# Nanobody Recognition of a SnoaL-like Domain: Reading an Interface Mutation by Mutation

The target was a SnoaL-like domain-containing protein from Pseudomonadota; the sequence used may be one domain of a longer protein. The binder was a nanobody, a single antibody domain that recognizes its target mainly through three loops, CDR1 to CDR3.

Target sequence: MRGLCYEKLFDNIDRKRMEDFLSFLTEDIKLSIANNPAASGKEEVRTIVGAFWQTINGLKHHIHHVIESDDYVVFESLVTYTRLDQKEVSVPCATIIKLRHELISEWRIYVDASPVFSAA

Starting nanobody sequence: QVQLQESGGGLVQPGGSLRLSCIASGRTDGIVLMGWFRQVPGKERTFVSGILLKSDTTYYVNSVKGRFTISRDRAKNTVYLQMNSLKPEDTAVYYCAALDVKRFLFYWGQGTQVTVSS

Residues are numbered sequentially along each chain, not by an antibody scheme. Both the structures and the verdicts below were computed; nothing here was measured in a laboratory.

The site on the target combined helix and strand residues. Its apolar part included target Ile33, Ala51, Phe52 and Phe117, with Thr55 and Asn36 close by and charged Arg46 toward one side. In the starting model, binder CDR3 supplied many of the contacts: Leu99 and Val101 met target Phe117, while Phe104 and Phe106 shared target Phe52. CDR1 and CDR2 added Val32, Leu33, Leu52 and Tyr59, and the framework added Phe37, Glu44, Arg45, Phe47 and Trp108. This nanobody was the first incumbent.

## 1. Leu99Pro + Phe104Trp

Both mutations fell in binder CDR3. Leu99 had packed against target Phe117, and Phe104 against target Ile33 and Phe52. The mutant was strongly disfavored by the calculation, and the incumbent stayed. The model could not place the mutant with confidence, so there were no new contacts to read. Proline's rigid backbone may have disturbed the loop, but the larger Trp104 could equally have contributed.

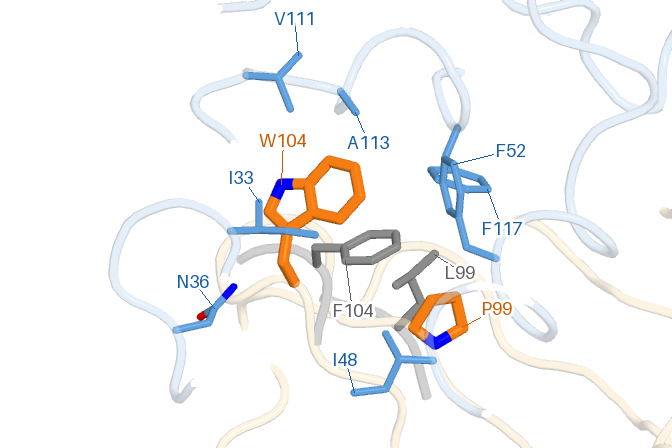
Leu99Pro + Phe104Trp with target residues Ile33, Asn36, Ile48, Phe52, Val111, Ala113 and Phe117; old side chains are gray, new ones orange and target residues blue. Each close-up shows one of several predicted models, with close polar atoms joined by dashes; the text goes by what most predictions agree on, which may be fewer bonds.

## 2. Leu33Val + Ser55Met + Phe106Asn

This mutant altered all three loops. Binder Leu33 in CDR1 had packed against target Thr55, Ser55 in CDR2 had sat lightly near target Ala119, and Phe106 in CDR3 had covered target Ala51, Phe52 and Thr55. The modelled interface deteriorated severely, leaving the incumbent in place. No reliable placement emerged. One plausible cause was the loss of an aromatic, apolar side chain at 106 in favor of polar Asn, though the three mutations were not separated.

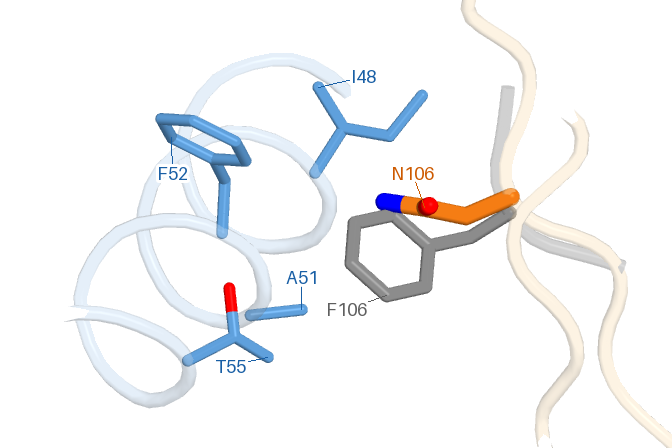
Phe106Asn, with the variant laid onto the earlier design's pose, and target residues Ile48, Ala51, Phe52 and Thr55.

## 3. Val32Ile + Leu99Ile

Val32 in CDR1 and Leu99 in CDR3 had both packed against target Phe117. Each mutation exchanged one aliphatic side chain for another. Even so, the calculation disfavored the mutant by a wide margin, and the incumbent was kept. The binder's position could not be modelled confidently. The contacts do not explain why such conservative changes should have cost so much.

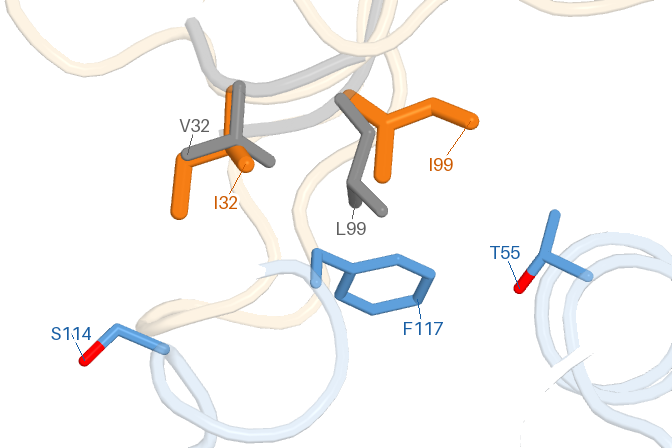
Val32Ile + Leu99Ile with target residues Thr55, Ser114 and Phe117.

## 4. Leu52Phe + Phe106Tyr

Binder Leu52 in CDR2 had packed against target Phe117, and Phe106 in CDR3 against target Ala51, Phe52 and Thr55. The modelled interface became far worse, so neither mutation was carried forward. Again there was no trustworthy pose. Tyr106 kept the ring but added a polar hydroxyl in mostly apolar surroundings, a possible cost that cannot be separated from the bulkier Phe52 of the binder.

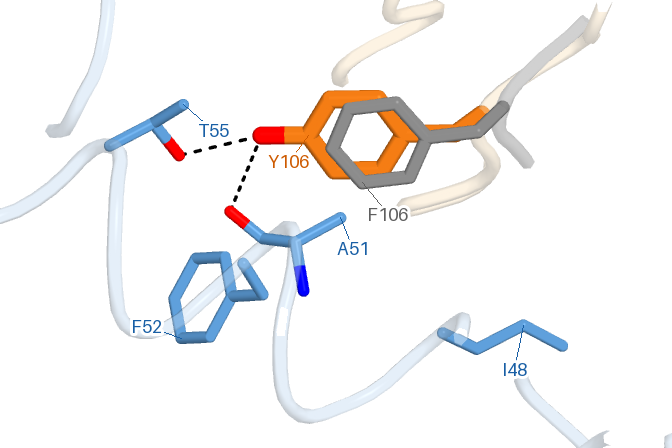
Phe106Tyr with target residues Ile48, Ala51, Phe52 and Thr55.

## 5. Val32Ser + Lys102Arg

Val32 in CDR1 had packed against target Phe117. Lys102 in CDR3 had lain loosely near target Ile33, Val111, Asp112 and Ser114. This mutant was favored by the calculation and became the incumbent, carrying both mutations forward. Ser32 still packed against Phe117, and Arg102 remained loosely near Ile33, Asp112 and Ser114. Elsewhere, binder Ser55 gained packing against target Ala119. Arg102 preserved a positive charge near acidic Asp112, but contacts this similar only partly account for the gain.

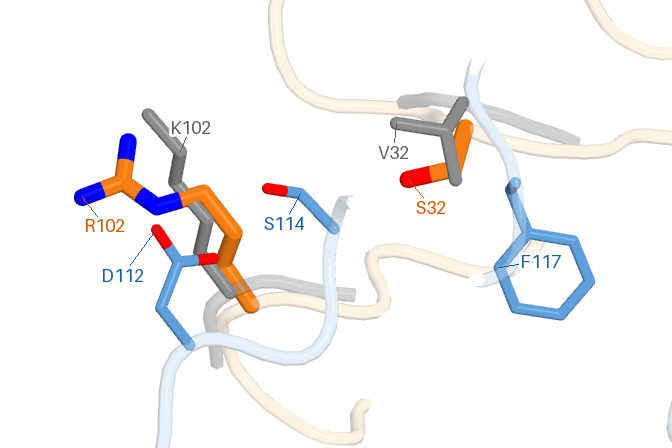
Lys102Arg + Val32Ser with target residues Asp112, Ser114 and Phe117.

## 6. Leu99Tyr + Leu105Phe

Both mutations put an aromatic ring into CDR3. Leu99 had packed against target Phe117, while Leu105 had lain lightly beside target Asn36. The result was a large deterioration, and the incumbent survived. The mutant could not be docked with confidence. Tyrosine's polar hydroxyl may have suited the neighborhood of Phe117 poorly, but Leu105Phe might also have been responsible.

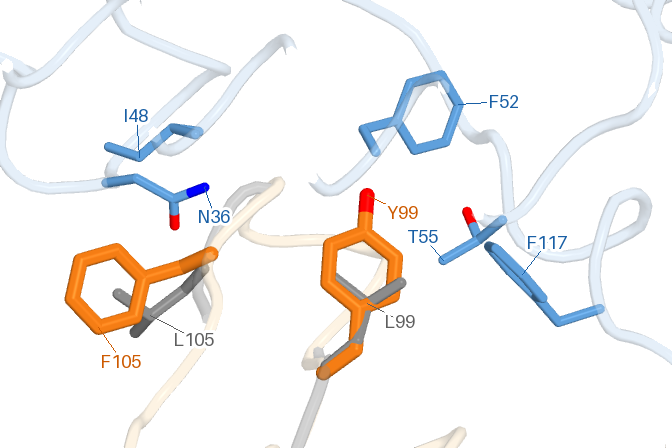
Leu99Tyr + Leu105Phe with target residues Asn36, Ile48, Phe52, Thr55 and Phe117.

## 7. Leu33Phe + Tyr59Trp

Binder Leu33 in CDR1 had packed against target Thr55, and Tyr59 in CDR2 against target Leu84 and Asp85. Both replacements were larger. The calculation came out heavily against the mutant, so the incumbent was retained. With no dependable pose, the contacts could not show what failed. Extra bulk at two contact points may have been hard to accommodate.

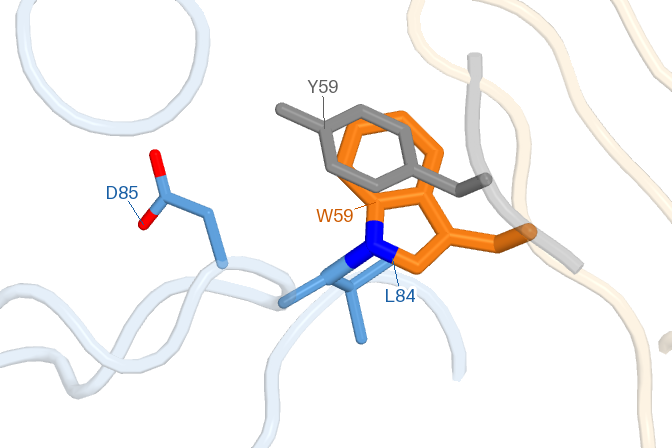
Tyr59Trp with target residues Leu84 and Asp85.

## 8. Leu52Val + Leu105Phe

Leu52 in CDR2 had packed against target Phe117, and Leu105 in CDR3 had only skimmed target Asn36. The modelled interface deteriorated greatly, and the incumbent did not change. This time a pose was available: Val52 still met Phe117, and Phe105 now packed against Asn36, but binder Ser55 lost its packing against target Ala119. That one loss seems too small to explain the size of the drop.

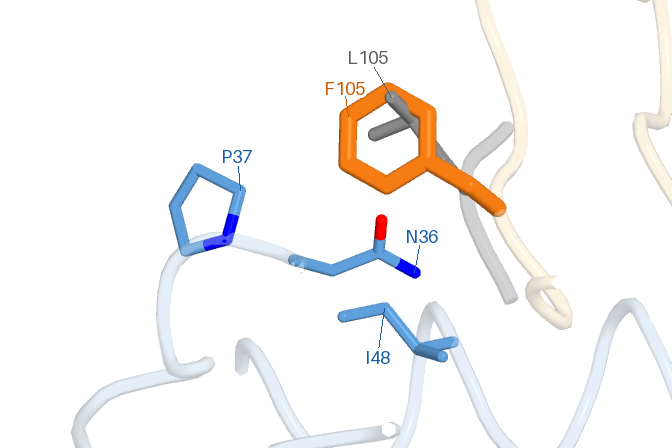
Leu105Phe with target residues Asn36, Pro37 and Ile48.

## 9. Thr57Ser + Leu105Met

Thr57 in CDR2 had made no steady contact with the target. Leu105 in CDR3 had lain lightly near target Asn36. The modelled interface improved, and the mutant became the incumbent, now carrying Val32Ser, Lys102Arg, Thr57Ser and Leu105Met. Met105 packed against Asn36, Ser57 still had no steady contact, and binder Leu33 lost its packing against target Thr55. Methionine's long, flexible side chain may have met Asn36 more fully than leucine did, though the two mutations were not tested apart.

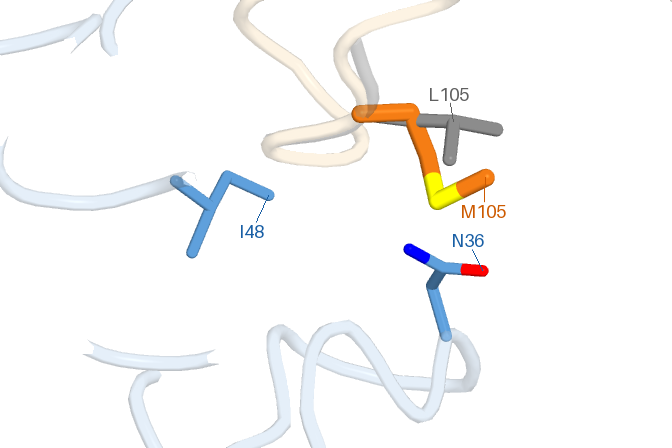
Leu105Met with target residues Asn36 and Ile48.

## 10. Leu52Ile + Val101Ile + Phe104Thr

Leu52 had packed against target Phe117, and Val101 against target Ala113, Ser114 and Phe117. In the incumbent, Phe104 reached target Leu31, Ile33, Ile48, Val49 and Phe52. The mutant was disfavored by a large margin, and none of its mutations was kept. Ile52 held Phe117, and Ile101 added Phe52. Thr104 kept only Ile33 and Phe52 from the old set, although its backbone gained a hydrogen bond to target Asn36. Met105 gained Pro37, while Tyr59 lost Asp85 and Arg103 lost its packing against Asn36. The smaller Thr104 probably left much of the apolar surface uncovered.

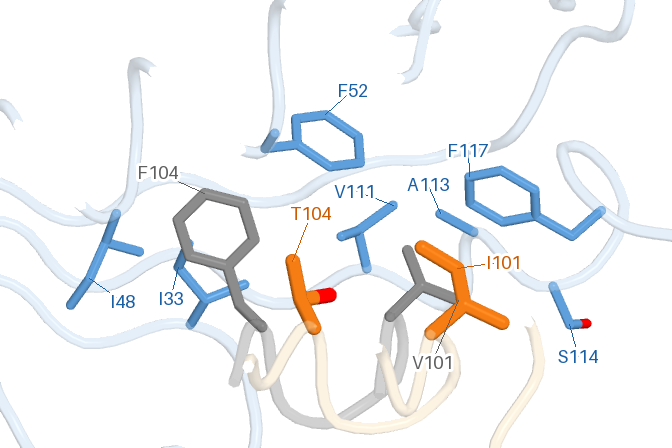
Phe104Thr + Val101Ile with target residues Ile33, Ile48, Phe52, Val111, Ala113, Ser114 and Phe117.

## 11. Phe104Thr + Met105Leu

Phe104 again started from its five apolar target neighbors, and Met105 from its packing against target Asn36. The second mutation restored the leucine of the starting design. The modelled interface worsened greatly, so the incumbent remained. Thr104 packed only against Ile33, with a backbone hydrogen bond to Asn36, while Leu105 still packed against Asn36. Binder Leu33 and Phe106 gained Thr55, but Ser32 lost Phe117, Val101 lost Ala113, and Arg102 lost a salt bridge with target Asp112. The reduced apolar contact at 104 was again a likely contributor.

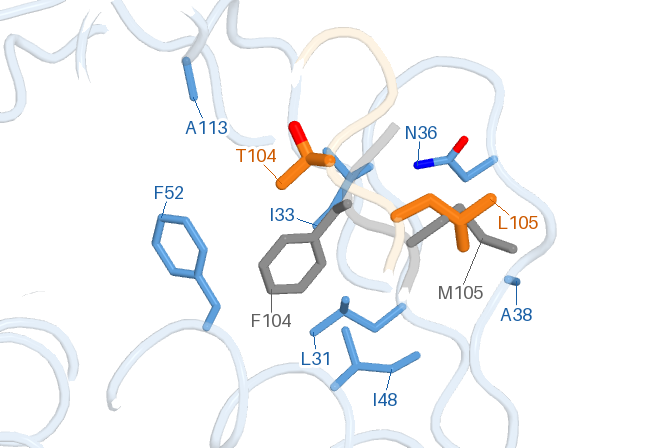
Phe104Thr + Met105Leu with target residues Leu31, Ile33, Asn36, Ala38, Ile48, Phe52 and Ala113.

## 12. Ser32Met + Val101Gln

Ser32 in CDR1 had packed against target Phe117, and Val101 in CDR3 against target Ala113, Ser114 and Phe117. The calculation strongly disfavored the mutant, and the incumbent was unchanged. Met32 packed against both Ser114 and Phe117, but Gln101 had only a loose approach to Ser114. Phe104 gained Val111 and Ala113, and Phe106 gained Thr55. Against that, Tyr59 lost Asp85, and Arg102 lost both its salt bridge with Asp112 and its packing against Ser114. Polar Gln101 was probably a poor substitute for valine beside Ala113 and Phe117.

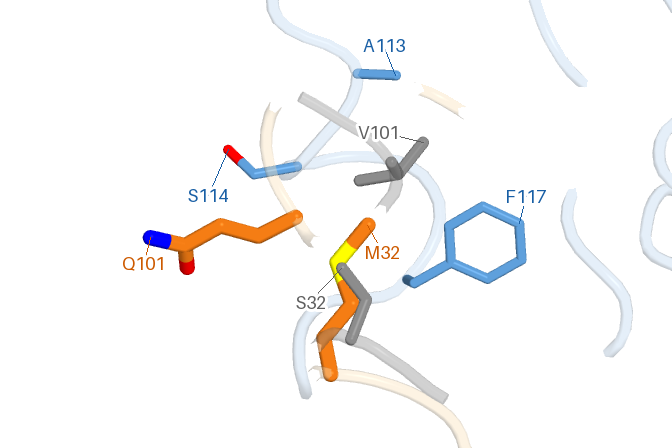
Val101Gln + Ser32Met, with the old binder laid onto the new pose, and target residues Ala113, Ser114 and Phe117.

## 13. Val101Ile + Phe104Trp + Phe106Leu

All three mutations lay in CDR3. Val101 had met target Ala113, Ser114 and Phe117; Phe104 had covered Leu31, Ile33, Ile48, Val49 and Phe52; and Phe106 had packed against Ala51 and Phe52. The modelled interface deteriorated sharply, and the incumbent was retained. Ile101 added Phe52, but Trp104 kept only Ile33 and Phe52, plus a backbone hydrogen bond to Asn36. Leu106 packed against Ile48 alone. Binder Leu33 exchanged Phe117 for Thr55, and Arg103 lost its packing against Asn36. The different sizes and shapes at 104 and 106 may have fitted this apolar surface less well than two phenylalanines.

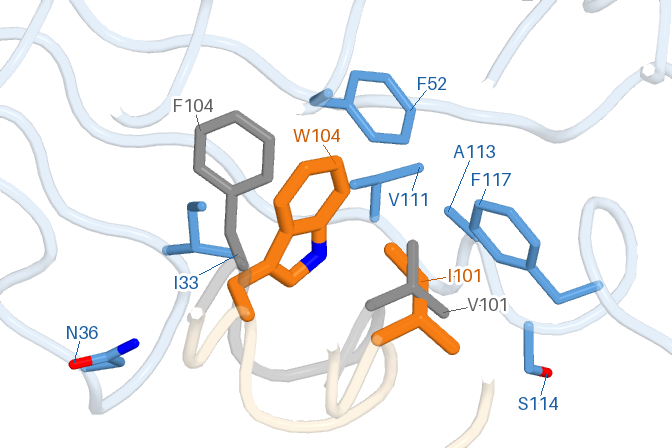
Phe104Trp + Val101Ile with target residues Ile33, Asn36, Phe52, Val111, Ala113, Ser114 and Phe117.

## 14. Ser55Glu + Leu99Phe + Val101Ile

Ser55 in CDR2 had lain lightly near target Ala119. In CDR3, Leu99 had packed against target Phe117, and Val101 against Ala113, Ser114 and Phe117. The mutant was favored by the calculation and became the incumbent, adding these three mutations to the four already carried.

Glu55 formed a salt bridge with target Arg83, packed against Ser118 and Ala119, and used its side chain to hydrogen-bond the backbone of Ala119, despite lying close to like-charged Asp85. Phe99 packed against Phe52 as well as Phe117, and Ile101 met Ala113, Val116 and Phe117. Binder Leu33 gained Thr55, and Phe47 gained Thr55 and Leu84. The new charge pairing and broader apolar contact plausibly helped, but their shares cannot be separated.

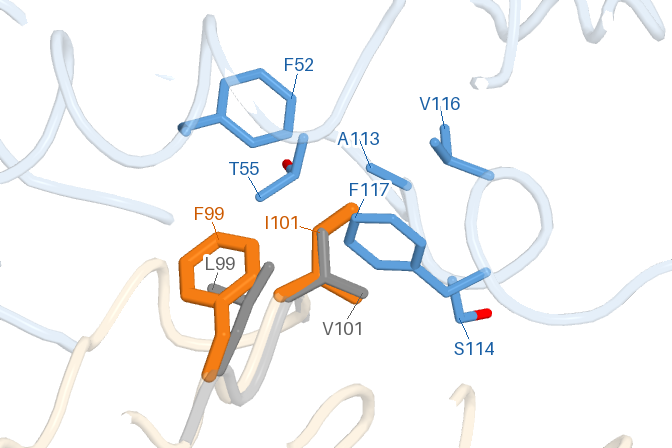
Val101Ile + Leu99Phe with target residues Phe52, Thr55, Ala113, Ser114, Val116 and Phe117.

## 15. Leu52Tyr + Glu55Asp

Both mutations were in CDR2. Leu52 had packed against target Phe117, while Glu55 had made the Arg83 and Ala119 contacts just described. The modelled interface deteriorated, though less drastically than in many other mutants, and the incumbent held. Tyr52 packed against Arg83 and Phe117, but Asp55 kept only packing against Ala119. Ile101 also lost Val116, and Arg102 lost its salt bridge with Asp112. Aspartate has the same charge as glutamate but a shorter side chain, which may be why the Arg83 salt bridge disappeared.

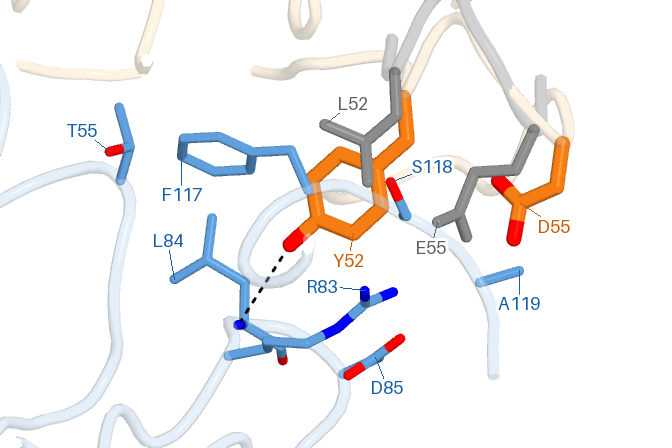
Glu55Asp + Leu52Tyr with target residues Thr55, Arg83, Leu84, Asp85, Phe117, Ser118 and Ala119.

## 16. Phe99Met + Phe104Asn + Phe106Tyr

Three CDR3 aromatics were changed. Phe99 had packed against target Phe52 and Phe117; Phe104 against Leu31, Ile33, Ala38, Ile48, Val49 and Phe52; and Phe106 against Ile48, Ala51 and Phe52. The mutant was very strongly disfavored, and the incumbent stayed. Its pose was too uncertain to interpret. Polar Asn104 would be expected to suit such apolar surroundings badly, but the other two mutations may also have mattered.

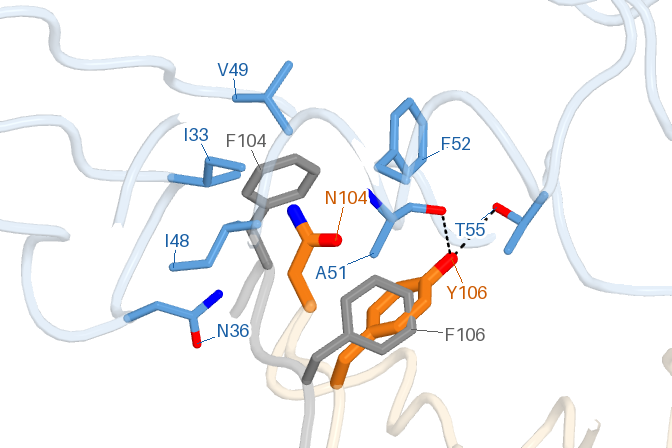
Phe104Asn + Phe106Tyr with target residues Ile33, Asn36, Ile48, Val49, Ala51, Phe52 and Thr55.

## 17. Ser32Gly + Phe104Leu

Ser32 had packed against target Phe117, and Phe104 had its six apolar target neighbors. The modelled interface worsened by a large amount, and neither mutation was adopted. Gly32 was only loosely near Phe117, while Leu104 met Ile33, Val111 and Ala113. Binder Glu44 gained packing and a salt bridge with target Arg46, and Phe106 gained Thr55. Phe47, however, lost Leu84, Glu55 lost Ser118, and Ile101 lost Ala113. Leu104 stayed apolar but was smaller and lacked the ring, which may explain its narrower reach.

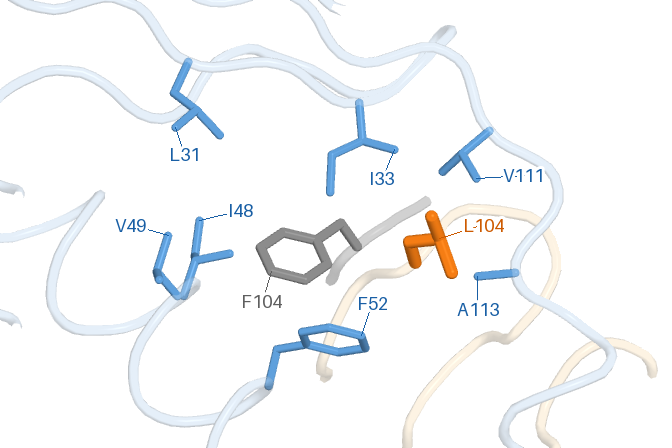
Phe104Leu with target residues Leu31, Ile33, Ile48, Val49, Phe52, Val111 and Ala113.

## 18. Glu55Arg + Phe104His

Glu55 had held its salt bridge with target Arg83, and Phe104 its broad apolar contact. The calculation rejected the mutant by a wide margin, and the incumbent was kept. No confident placement was available. Arg55 would put like charge near Arg83, while His104 would be more polar than phenylalanine; either could have contributed.

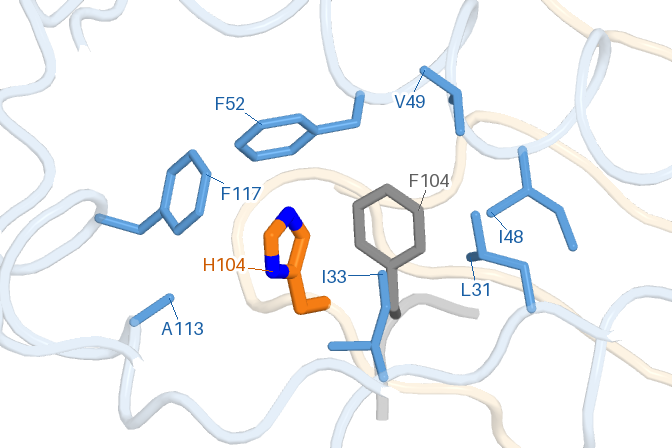
Phe104His with target residues Leu31, Ile33, Ile48, Val49, Phe52, Ala113 and Phe117.

## The overall best design

The mutant from section 14 remained the overall best, and the calculation favored it by a large margin over the starting nanobody. It carried Val32Ser, Ser55Glu, Thr57Ser, Leu99Phe, Val101Ile, Lys102Arg and Leu105Met.

Final nanobody sequence: QVQLQESGGGLVQPGGSLRLSCIASGRTDGISLMGWFRQVPGKERTFVSGILLKEDSTYYVNSVKGRFTISRDRAKNTVYLQMNSLKPEDTAVYYCAAFDIRRFMFYWGQGTQVTVSS

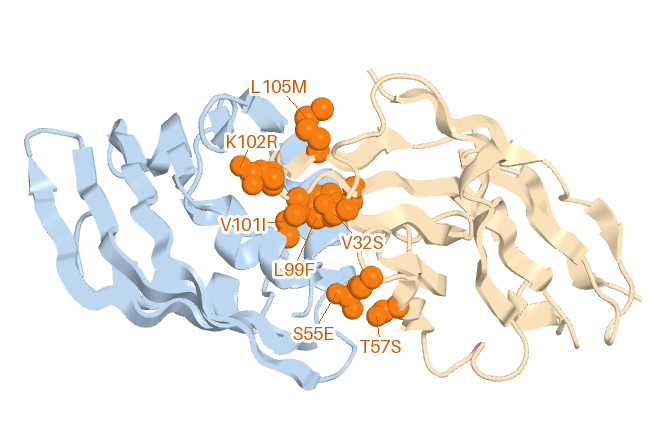
The whole final complex, with the target pale blue, the binder pale orange and the side chains that differ from the start shown as orange spheres.

## What this target wants from a binder

The predictions favored an apolar, largely aromatic CDR3 core. Binder Phe104 was the broadest contact, and every mutant replacing it, whether with Trp, Thr, Asn, Leu or His, fared far worse. Phe106 showed the same pattern with Asn, Tyr and Leu. Phe99 and Ile101 arrived together in a favored mutant, facing target Phe117 and its neighbors; polar Gln101 appeared only in a disfavored one. These positions are best kept apolar, with phenylalanine at 104 and 106.

Around that core, the predictions favored Leu52 against Phe117, since mutants with Phe, Val, Ile or Tyr there all did worse. Leu33 and Tyr59 also looked worth keeping, on thinner evidence. Small Ser32 was preferred in the combinations tried, and Met105 suited the Asn36 side. At the charged edge, Glu55 could pair with target Arg83, while Arg102 could pair with Asp112. Shortening or reversing the charge at 55 accompanied losses.

What to avoid, on these predictions, is polarity or lost ring contact in the CDR3 core, and the assumption that a conservative swap is safe. Every mutant combined at least two mutations, so these preferences describe positions in context, not the proven effect of any single residue.